The starting design was a 92-residue minibinder whose three helices lay against a Zf-HC2 domain-containing protein from Bdellovibrionota.

Target sequence: MANFTDLELLILEKESVTCADVDALTYEYVEGELSESIRGRLDTHICSCEYCQENLWAYRETISLARELRDELQPVPTRVKQNLRKALNERLGLSLPLGDS

Starting binder sequence: QFVKSIKDFAEFVERLLEALFSNYLKKKMSKEEIKKVAKTVAMIYAKLLKRVAKNEGDEKFYLSEEEIQEKLKEIYEEMLDMLIKFEEEEKQ

Predicted structure:
């Protein structure tokens, strides 16, 4: 017997699914963890919504990139890495070291 | 479960930038596509940074999750633009 979250229960009661509903269930949708009824309701919206289609594509690519992090990657120049850390410090309030090693 | 500190977070952010740029250089993704993925990365990593900062007891971490997401997206876009510009200049 499937146990629905509060959000899934609300979606079952709604007349139509919104972009926000899809965003909230994106992980479950991509991982195939939704019941057929909930998935079908999301599919109806997604089929006609370019915004949701693009967001799902980007989500899948993010997962794919996370798998690649164990592979050899082309390094970026050290100065760009330093600029990244500087931006993280200045804009996010972090205290990362900026050294070369 | 591999990111447990602010330092680990920064290193992971750096590696993901390398992955995005590598996919651009190998022509697996266009400039527009890497920026769309960077937006999603920023969303996920804003949640991660907030959790990690709370676990380290960083009392001065004021930003909301939404603010972190926006700033991280801007940072990624700027770093990607810089890398693409650098690559174009080396082709001369």
């Amino acid at each position: 017997m499937a146990n629905f979250t509060d959000l899934e229960l609300l979606i079952l009661e709604k007349e139509s699914v919104t972009c926000a509903d899809v965003d909230a269930l994106t992980y479950e949708y991509v991982e195939g963890e939704l019941s057929e009824s909930i998935r079908g309701r999301l599919d109806t919206h997604i089929c006609s919504c370019e915004y949701c289609q693009e967001n799902l594509w980007a989500y899948r690519e993010t997962i794919s990139l996370a798998r690649e992090l164990r592979d050899e990657l082309q390094p970026v120049p050290t100065r760009v890495k330093q600029n990244l850390r500087k931006a993280l410090n200045e804009r996010l309030g972090l205290s990362l070291p900026l050294g070369d090693s | 479960q591999f990111v447990k500190s602010i330092k680990d977070f920064a290193e992971f952010v750096e590696r993901l930038l390398e992955a995005l740029f590598s996919n651009y250089l190998k022509k697996k993704m266009s400039k527009e596509e890497i920026k769309k993925v960077a937006k999603t990365v920023a969303m996920i990593y804003a949640k991660l940074l907030k959790r990690v900062a709370k676990n380290e007891g960083d009392e001065k971490f004021y930003l909301s999750e939404e603010e972190i997401q926006e700033k991280l997206k801007e940072i990624y876009e700027e770093m990607l633009d810089m890398l693409i510009k650098f690559e174009e200049e080396e082709k001369q």

Binder helix 1 ran through the middle of the site, touching target residues from L65 to L96. Helix 2 covered the target's helical stretch from E54 to T62, and helix 3 followed the largely hydrophobic surface from V76 to L92. All structures and binding effects described here came from computation, not experiment. Each variant was made from, and compared with, the best design so far, called the template. Substitutions always refer to the binder.

The first variant was I6V/K7E/M82E. I6 had rested on target L94, K7 had grazed L96, and M82 had leaned on V80. Predicted binding was about the same, so the template stayed. V6 reached target L94 and L96, E7 formed a salt bridge with R85, and E82 had no regular partner. Small gains and losses may have offset each other.

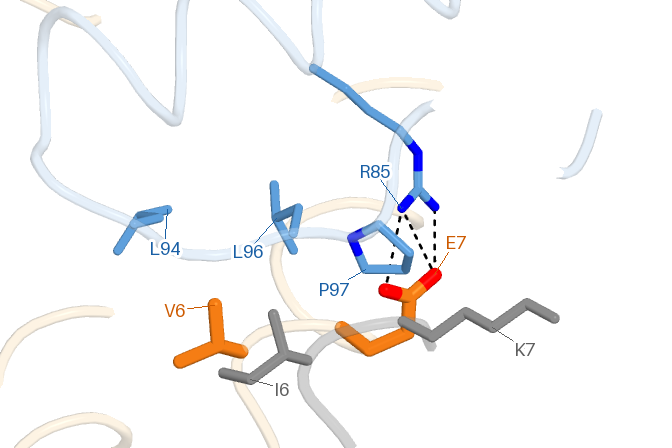
I6V and K7E near target R85, L94, L96 and P97, with old side chains gray, new ones orange and target residues blue. The close-ups each come from a single predicted structure, whose polar contacts are dashed; the description keeps to bonds found in a majority of the models.

E14A/E18D/E74Q altered three glutamates. E14 had lain against target L84 and paired with R85, E18 had covered L73, P75 and V76 while pairing with K81, and E74 had only brushed R91. The variant ranked far lower and could not be placed reliably on the target. Removing one charge and shortening the reach of another plausibly loosened helix 1 from its basic partners.

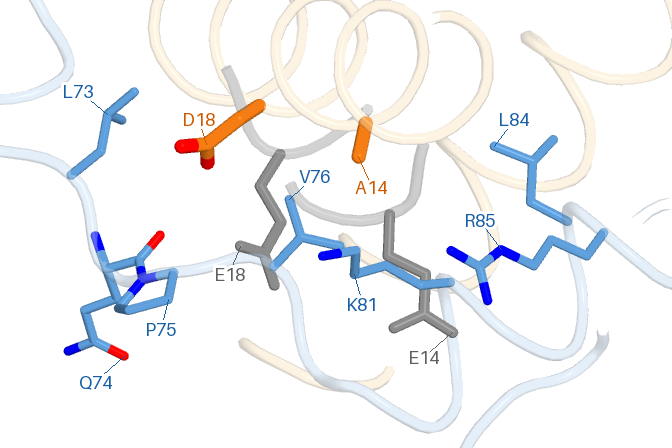
E18D and E14A with target L73 to V76, K81, L84 and R85.

L63E/L83Y replaced a loop leucine that touched target L92 and a helix 3 leucine seated on target V76 and V80. It was inferior by the score, and its binding position was uncertain. A carboxylate or a bulky phenol may have suited these aliphatic surfaces poorly, though neither was tested alone.

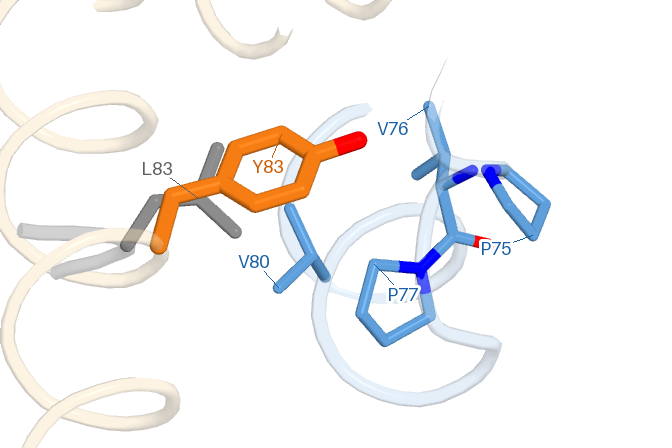
L83Y beside target P75, V76, P77 and V80.

In A10L/L17V/L63K, the original alanine had sat against target L96, L17 had skimmed V80 and L84, and L63 had met L92. Predicted binding was much weaker, with no dependable model of the complex. Crowding at position 10 was one possible cause, and the loss of hydrophobic L63 was another.

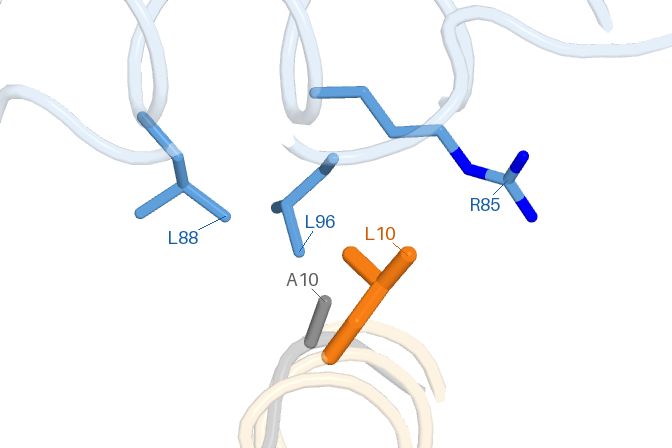
A10L among target R85, L88 and L96.

K7E/T40S/K71R made a substitution in each helix. K7 had lain at the edge of target L96, T40 against A58 and Y59, and K71 along R91 and L92. This combination ranked higher and became the template. R71 hydrogen-bonded to the backbone of target R91 while retaining L92, S40 stayed on A58, and E7 met P97. Elsewhere, binder F9 and L49 reached target L94, and binder E74 paired with R91. Arginine's extra hydrogen-bond donors may have steadied helix 3, but the credit could not be divided.

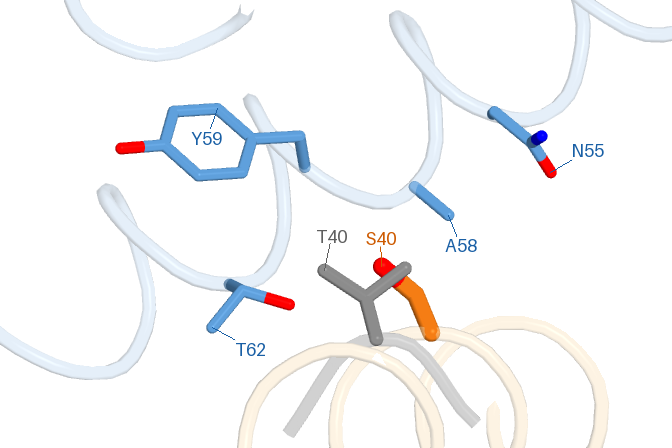
T40S with target N55, A58, Y59 and T62.

L16M changed a single helix 1 residue, which in this template made only glancing contact with target L65 and L69. The substitution was predicted to be helpful and was carried forward. M16 settled against target L65 and A66, while binder S40 gained a hydrogen bond to target T62 and I44 packed against that same threonine. The longer, unbranched methionine probably followed this hydrophobic surface more closely than leucine could.

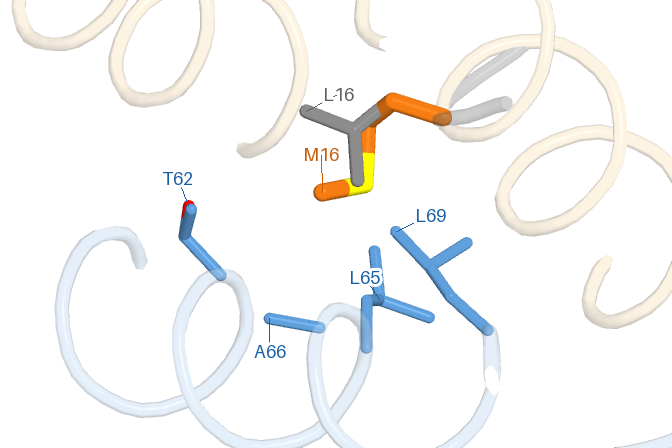
L16M facing target T62, L65, A66 and L69.

Next came E14S/M43H/I75K. E14 now paired with target K81, M43 lightly touched Y59, and I75 nestled among A87, L88 and R91. The result was far inferior by the score and lacked a trustworthy pose. Lysine would have brought a positive charge to a hydrophobic patch beside an arginine, and serine could not have kept the salt bridge, so either might have been responsible.

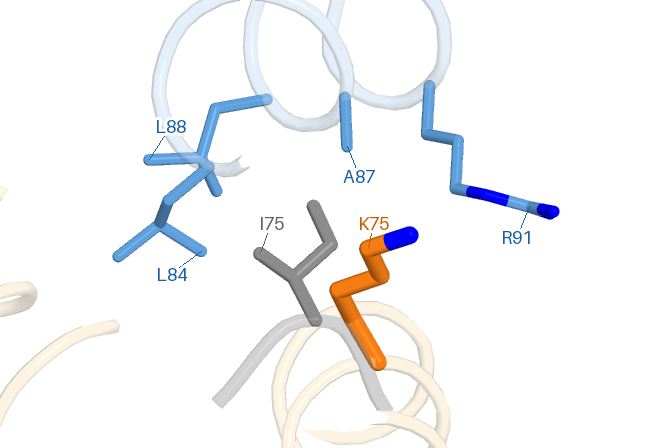
I75K with target L84, A87, L88 and R91.

A19Q/V37Y/F86D replaced an alanine on target L65, a valine on W57 and E61, and a phenylalanine on R79 and V80. Together these substitutions were expected to hurt. Q19 touched target L73, Y37 lay on E61 and L65, and D86 paired with R79. Binder S22, L25 and K26 gained contacts around target E72 and Q74, but binder R15 lost its hold on L69. The larger side chains may have pushed the binder into a less favorable position.

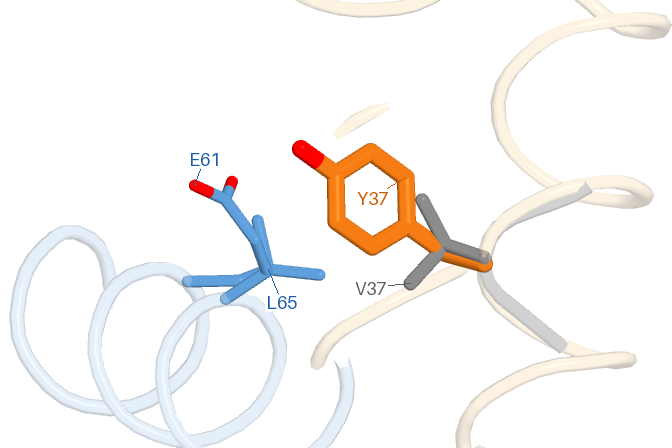
V37Y near target E61 and L65, with the old binder laid onto the new pose.

In R15M/L83T, the arginine had packed against target L69 and hydrogen-bonded to its backbone, and the leucine had spanned V76, P77 and V80. Predicted binding was weaker. M15 kept the packing but could not donate that hydrogen bond, and the smaller T83 reached only target V76. These losses apparently outweighed new contacts from binder F21, S22 and L25.

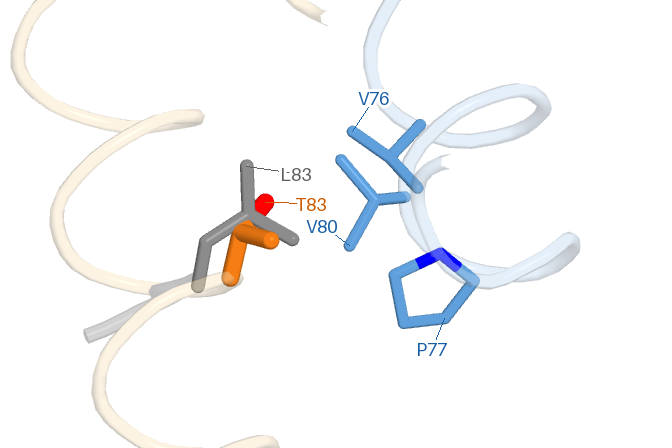
L83T against target V76, P77 and V80.

E11Q/M29Y involved a glutamate with no consistent target partner and a loop methionine resting on target E61. The pair was superior by the score and entered the template. Y29 stretched across target W57, E61 and L65 and hydrogen-bonded to E61, which also gained a salt bridge from binder K28. Q11 hardly reached target R85. Tyrosine, offering both a broad ring and a hydroxyl, seemed the likelier contributor.

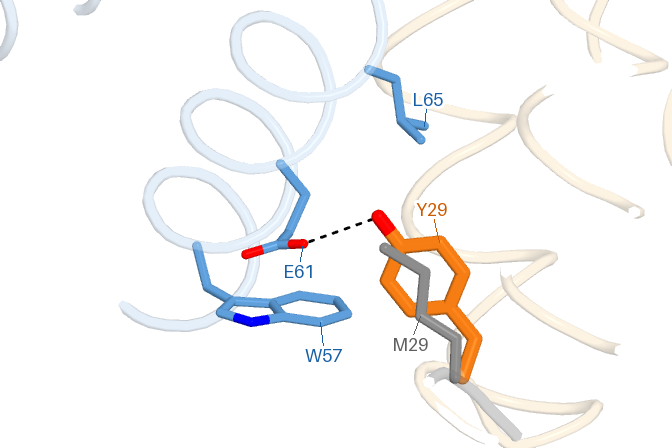
M29Y with target W57, E61 and L65.

Y29N then exchanged only that tyrosine, with its contacts to target W57, E61 and L65. It ranked far lower. N29 scarcely reached W57 and E61, and binder N23 lost both its packing on target L65 and its hydrogen bond to E68. This isolated the importance of position 29 and suggested that a short polar group could not replace the ring's reach and surface.

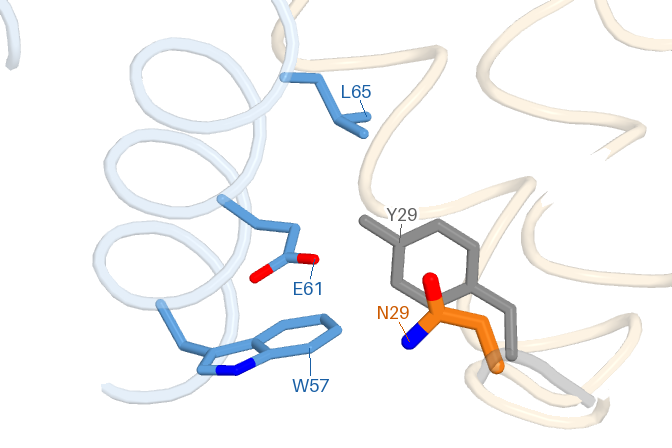
Y29N beside target W57, E61 and L65.

N23K/M79R put basic residues where asparagine had engaged target L65 and E68 and methionine had lain across V80, N83 and L84. It was predicted to be very harmful, and the pose was too uncertain to read. Placing arginine's charge on a mostly nonpolar surface was a plausible cost, as was disturbing the asparagine's hydrogen bond.

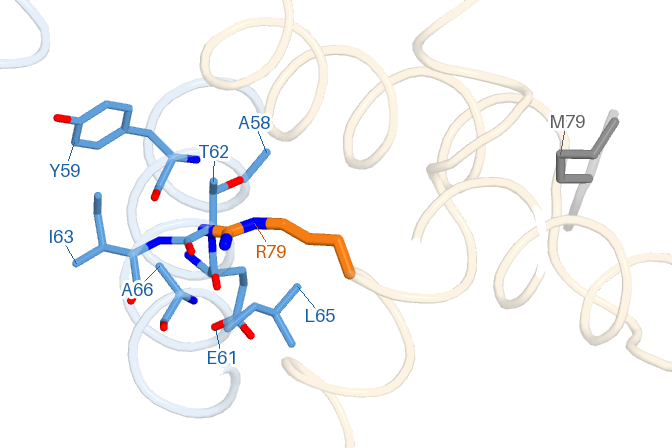
M79R, with the variant laid onto the earlier design's pose and target A58, Y59, E61, T62, I63, L65 and A66 drawn.

L72Y enlarged a helix 3 residue that only just reached target L88 and L92. Predicted binding became much weaker. Y72 found no lasting target contact, and the distant binder residues N23 and Y29 both slipped off target L65. The local contacts did not explain so large an effect, although the ring might have disturbed packing between the binder's own helices.

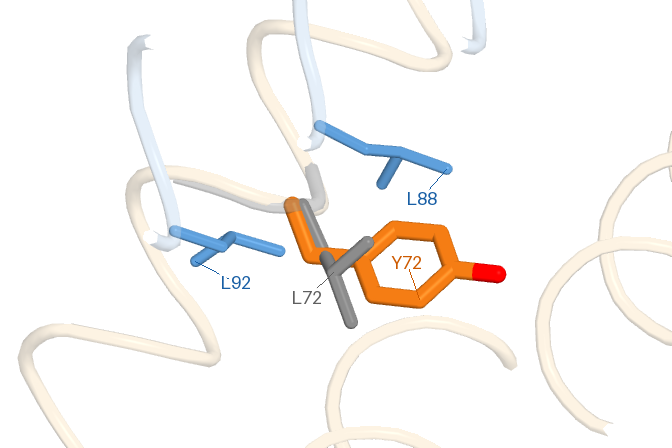
L72Y near target L88 and L92.

V41E/L83H introduced polar side chains where valine had met target T62 and leucine had covered V76, P77 and V80. The variant ranked far below the template. Both new residues kept the same neighbors, while binder E18 lost its salt bridge to target K81. The likely penalty lay in shielding polar groups from water without giving them bonding partners.

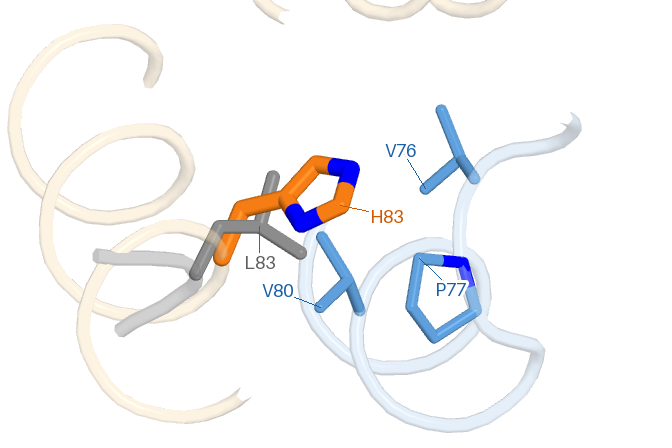
L83H among target V76, P77 and V80.

E7Q/R15T/K28Y removed three charges. In this template E7 paired with target R85 and K28 with E61, while R15 bonded to the backbone of target L69 and D71 and lay against L69 and L73. The set was predicted to be harmful. Q7 touched target P97, T15 kept only the L69 packing, and Y28 had no stable partner. Giving up salt bridges and backbone hydrogen bonds together probably accounted for the decline.

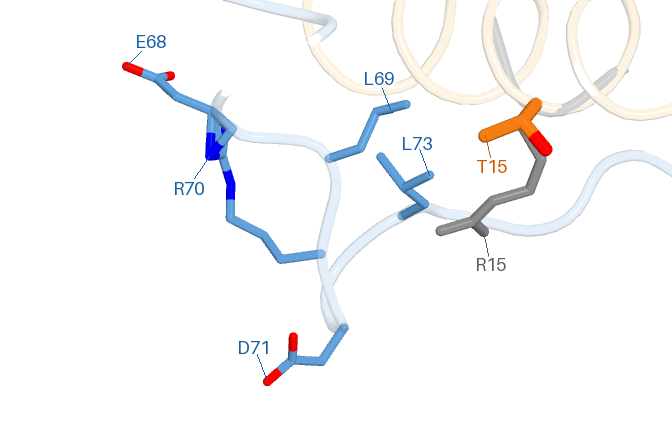
R15T with target E68, L69, R70, D71 and L73.

M43K/I44L/Y45E changed consecutive residues of helix 2. M43 had been marginally in contact with target Y59, I44 had sat on Y59 and T62, and Y45 had grazed L69. Predicted binding was stronger, and all three were kept. K43 formed a salt bridge with target D23, L44 stayed on T62, and E45 made no persistent contact. Binder F12 and A19 regained target L69 and L65, respectively, though some contacts lapsed, including the bridge from E18 to target K81. The new charge pair may have driven the gain, but it was not tested separately.

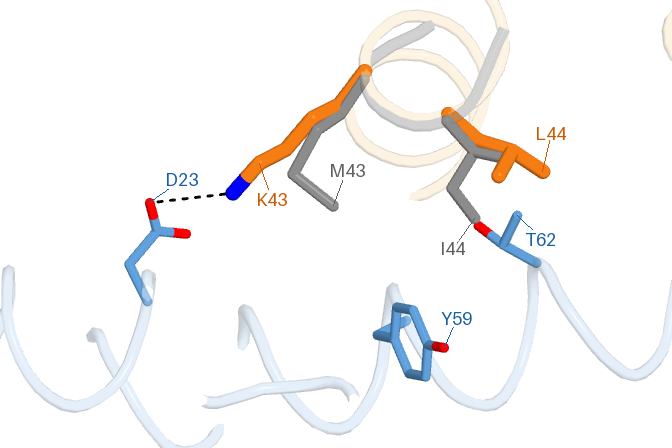
I44L and M43K with target D23, Y59 and T62.

In F12R/E18R/S40A, the phenylalanine had touched target L69, the glutamate had lain along L73, P75 and V76, and the serine had hydrogen-bonded to T62 and the A58 backbone. This variant was far inferior by the score. R12 lost steady contact, R18 traded its packing for a hydrogen bond to target Q74, and A40 merely rested on A58. Binder E14 also lost its bridge to target K81. Added positive charge near that lysine, the missing ring and the missing hydroxyl could each have contributed.

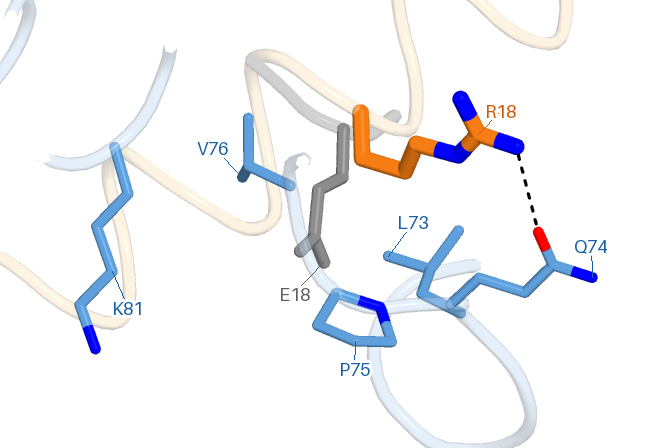
E18R beside target L73, Q74, P75, V76 and K81.

R15T/E33L replaced the arginine bonded to the backbone of target L69 and D71, along with a glutamate lying on target W57. It ranked much lower. T15 still touched L69 and L33 still touched W57, but the backbone bonds disappeared, and binder Y29 came off W57. Threonine was probably too short to stand in for arginine, although L33 may also have unsettled the nearby tyrosine.

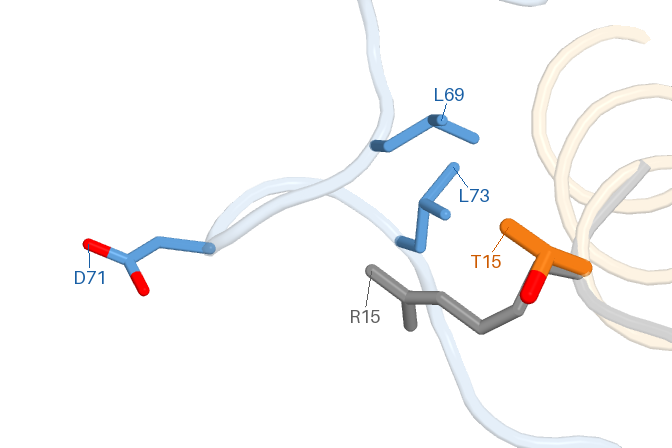
R15T near target L69, D71 and L73.

The best design overall was the template produced by M43K/I44L/Y45E. It carried K7E/E11Q/L16M/M29Y/T40S/M43K/I44L/Y45E/K71R, ranked far higher than the start, and had a confidently predicted interface.

Final binder sequence: QFVKSIEDFAQFVERMLEALFSNYLKKKYSKEEIKKVAKSVAKLEAKLLKRVAKNEGDEKFYLSEEEIQERLKEIYEEMLDMLIKFEEEEKQ

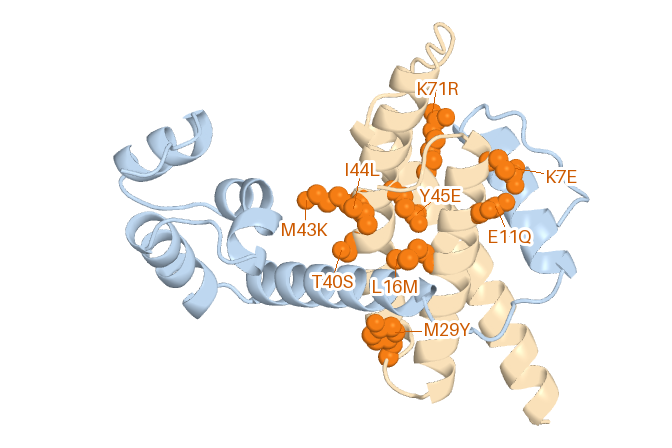
The whole final complex, with the target pale blue, the binder pale orange and side chains that differ from the start as orange spheres.

For this target, the predictions favored close hydrophobic packing edged with polar contacts. The clearest evidence, from single substitutions, supported a flexible methionine at binder position 16 against target L65, A66 and L69, a tyrosine at 29 against W57 and E61, and leucine rather than tyrosine at 72. Combined variants suggested keeping position 10 small and retaining nonpolar L63, I75, M79 and L83 along the target surface from V76 to L92.

Around that packing, the favored design used arginines at 15 and 71 to bond to the target backbone, and N23 and S40 to bond to target E68 and T62. It presented acidic residues at 7, 14 and 78 to target R85, K81 and R91, and lysines at 28, 36 and 43 to target E61, E54 and D23, although none of these pairs was tested alone. The predictions disfavored variants that replaced binder E14, R15 or E18, shrank Y29, or put charged or polar side chains at 41, 63, 75, 79 or 83, even when the new residue still touched the same target neighbors.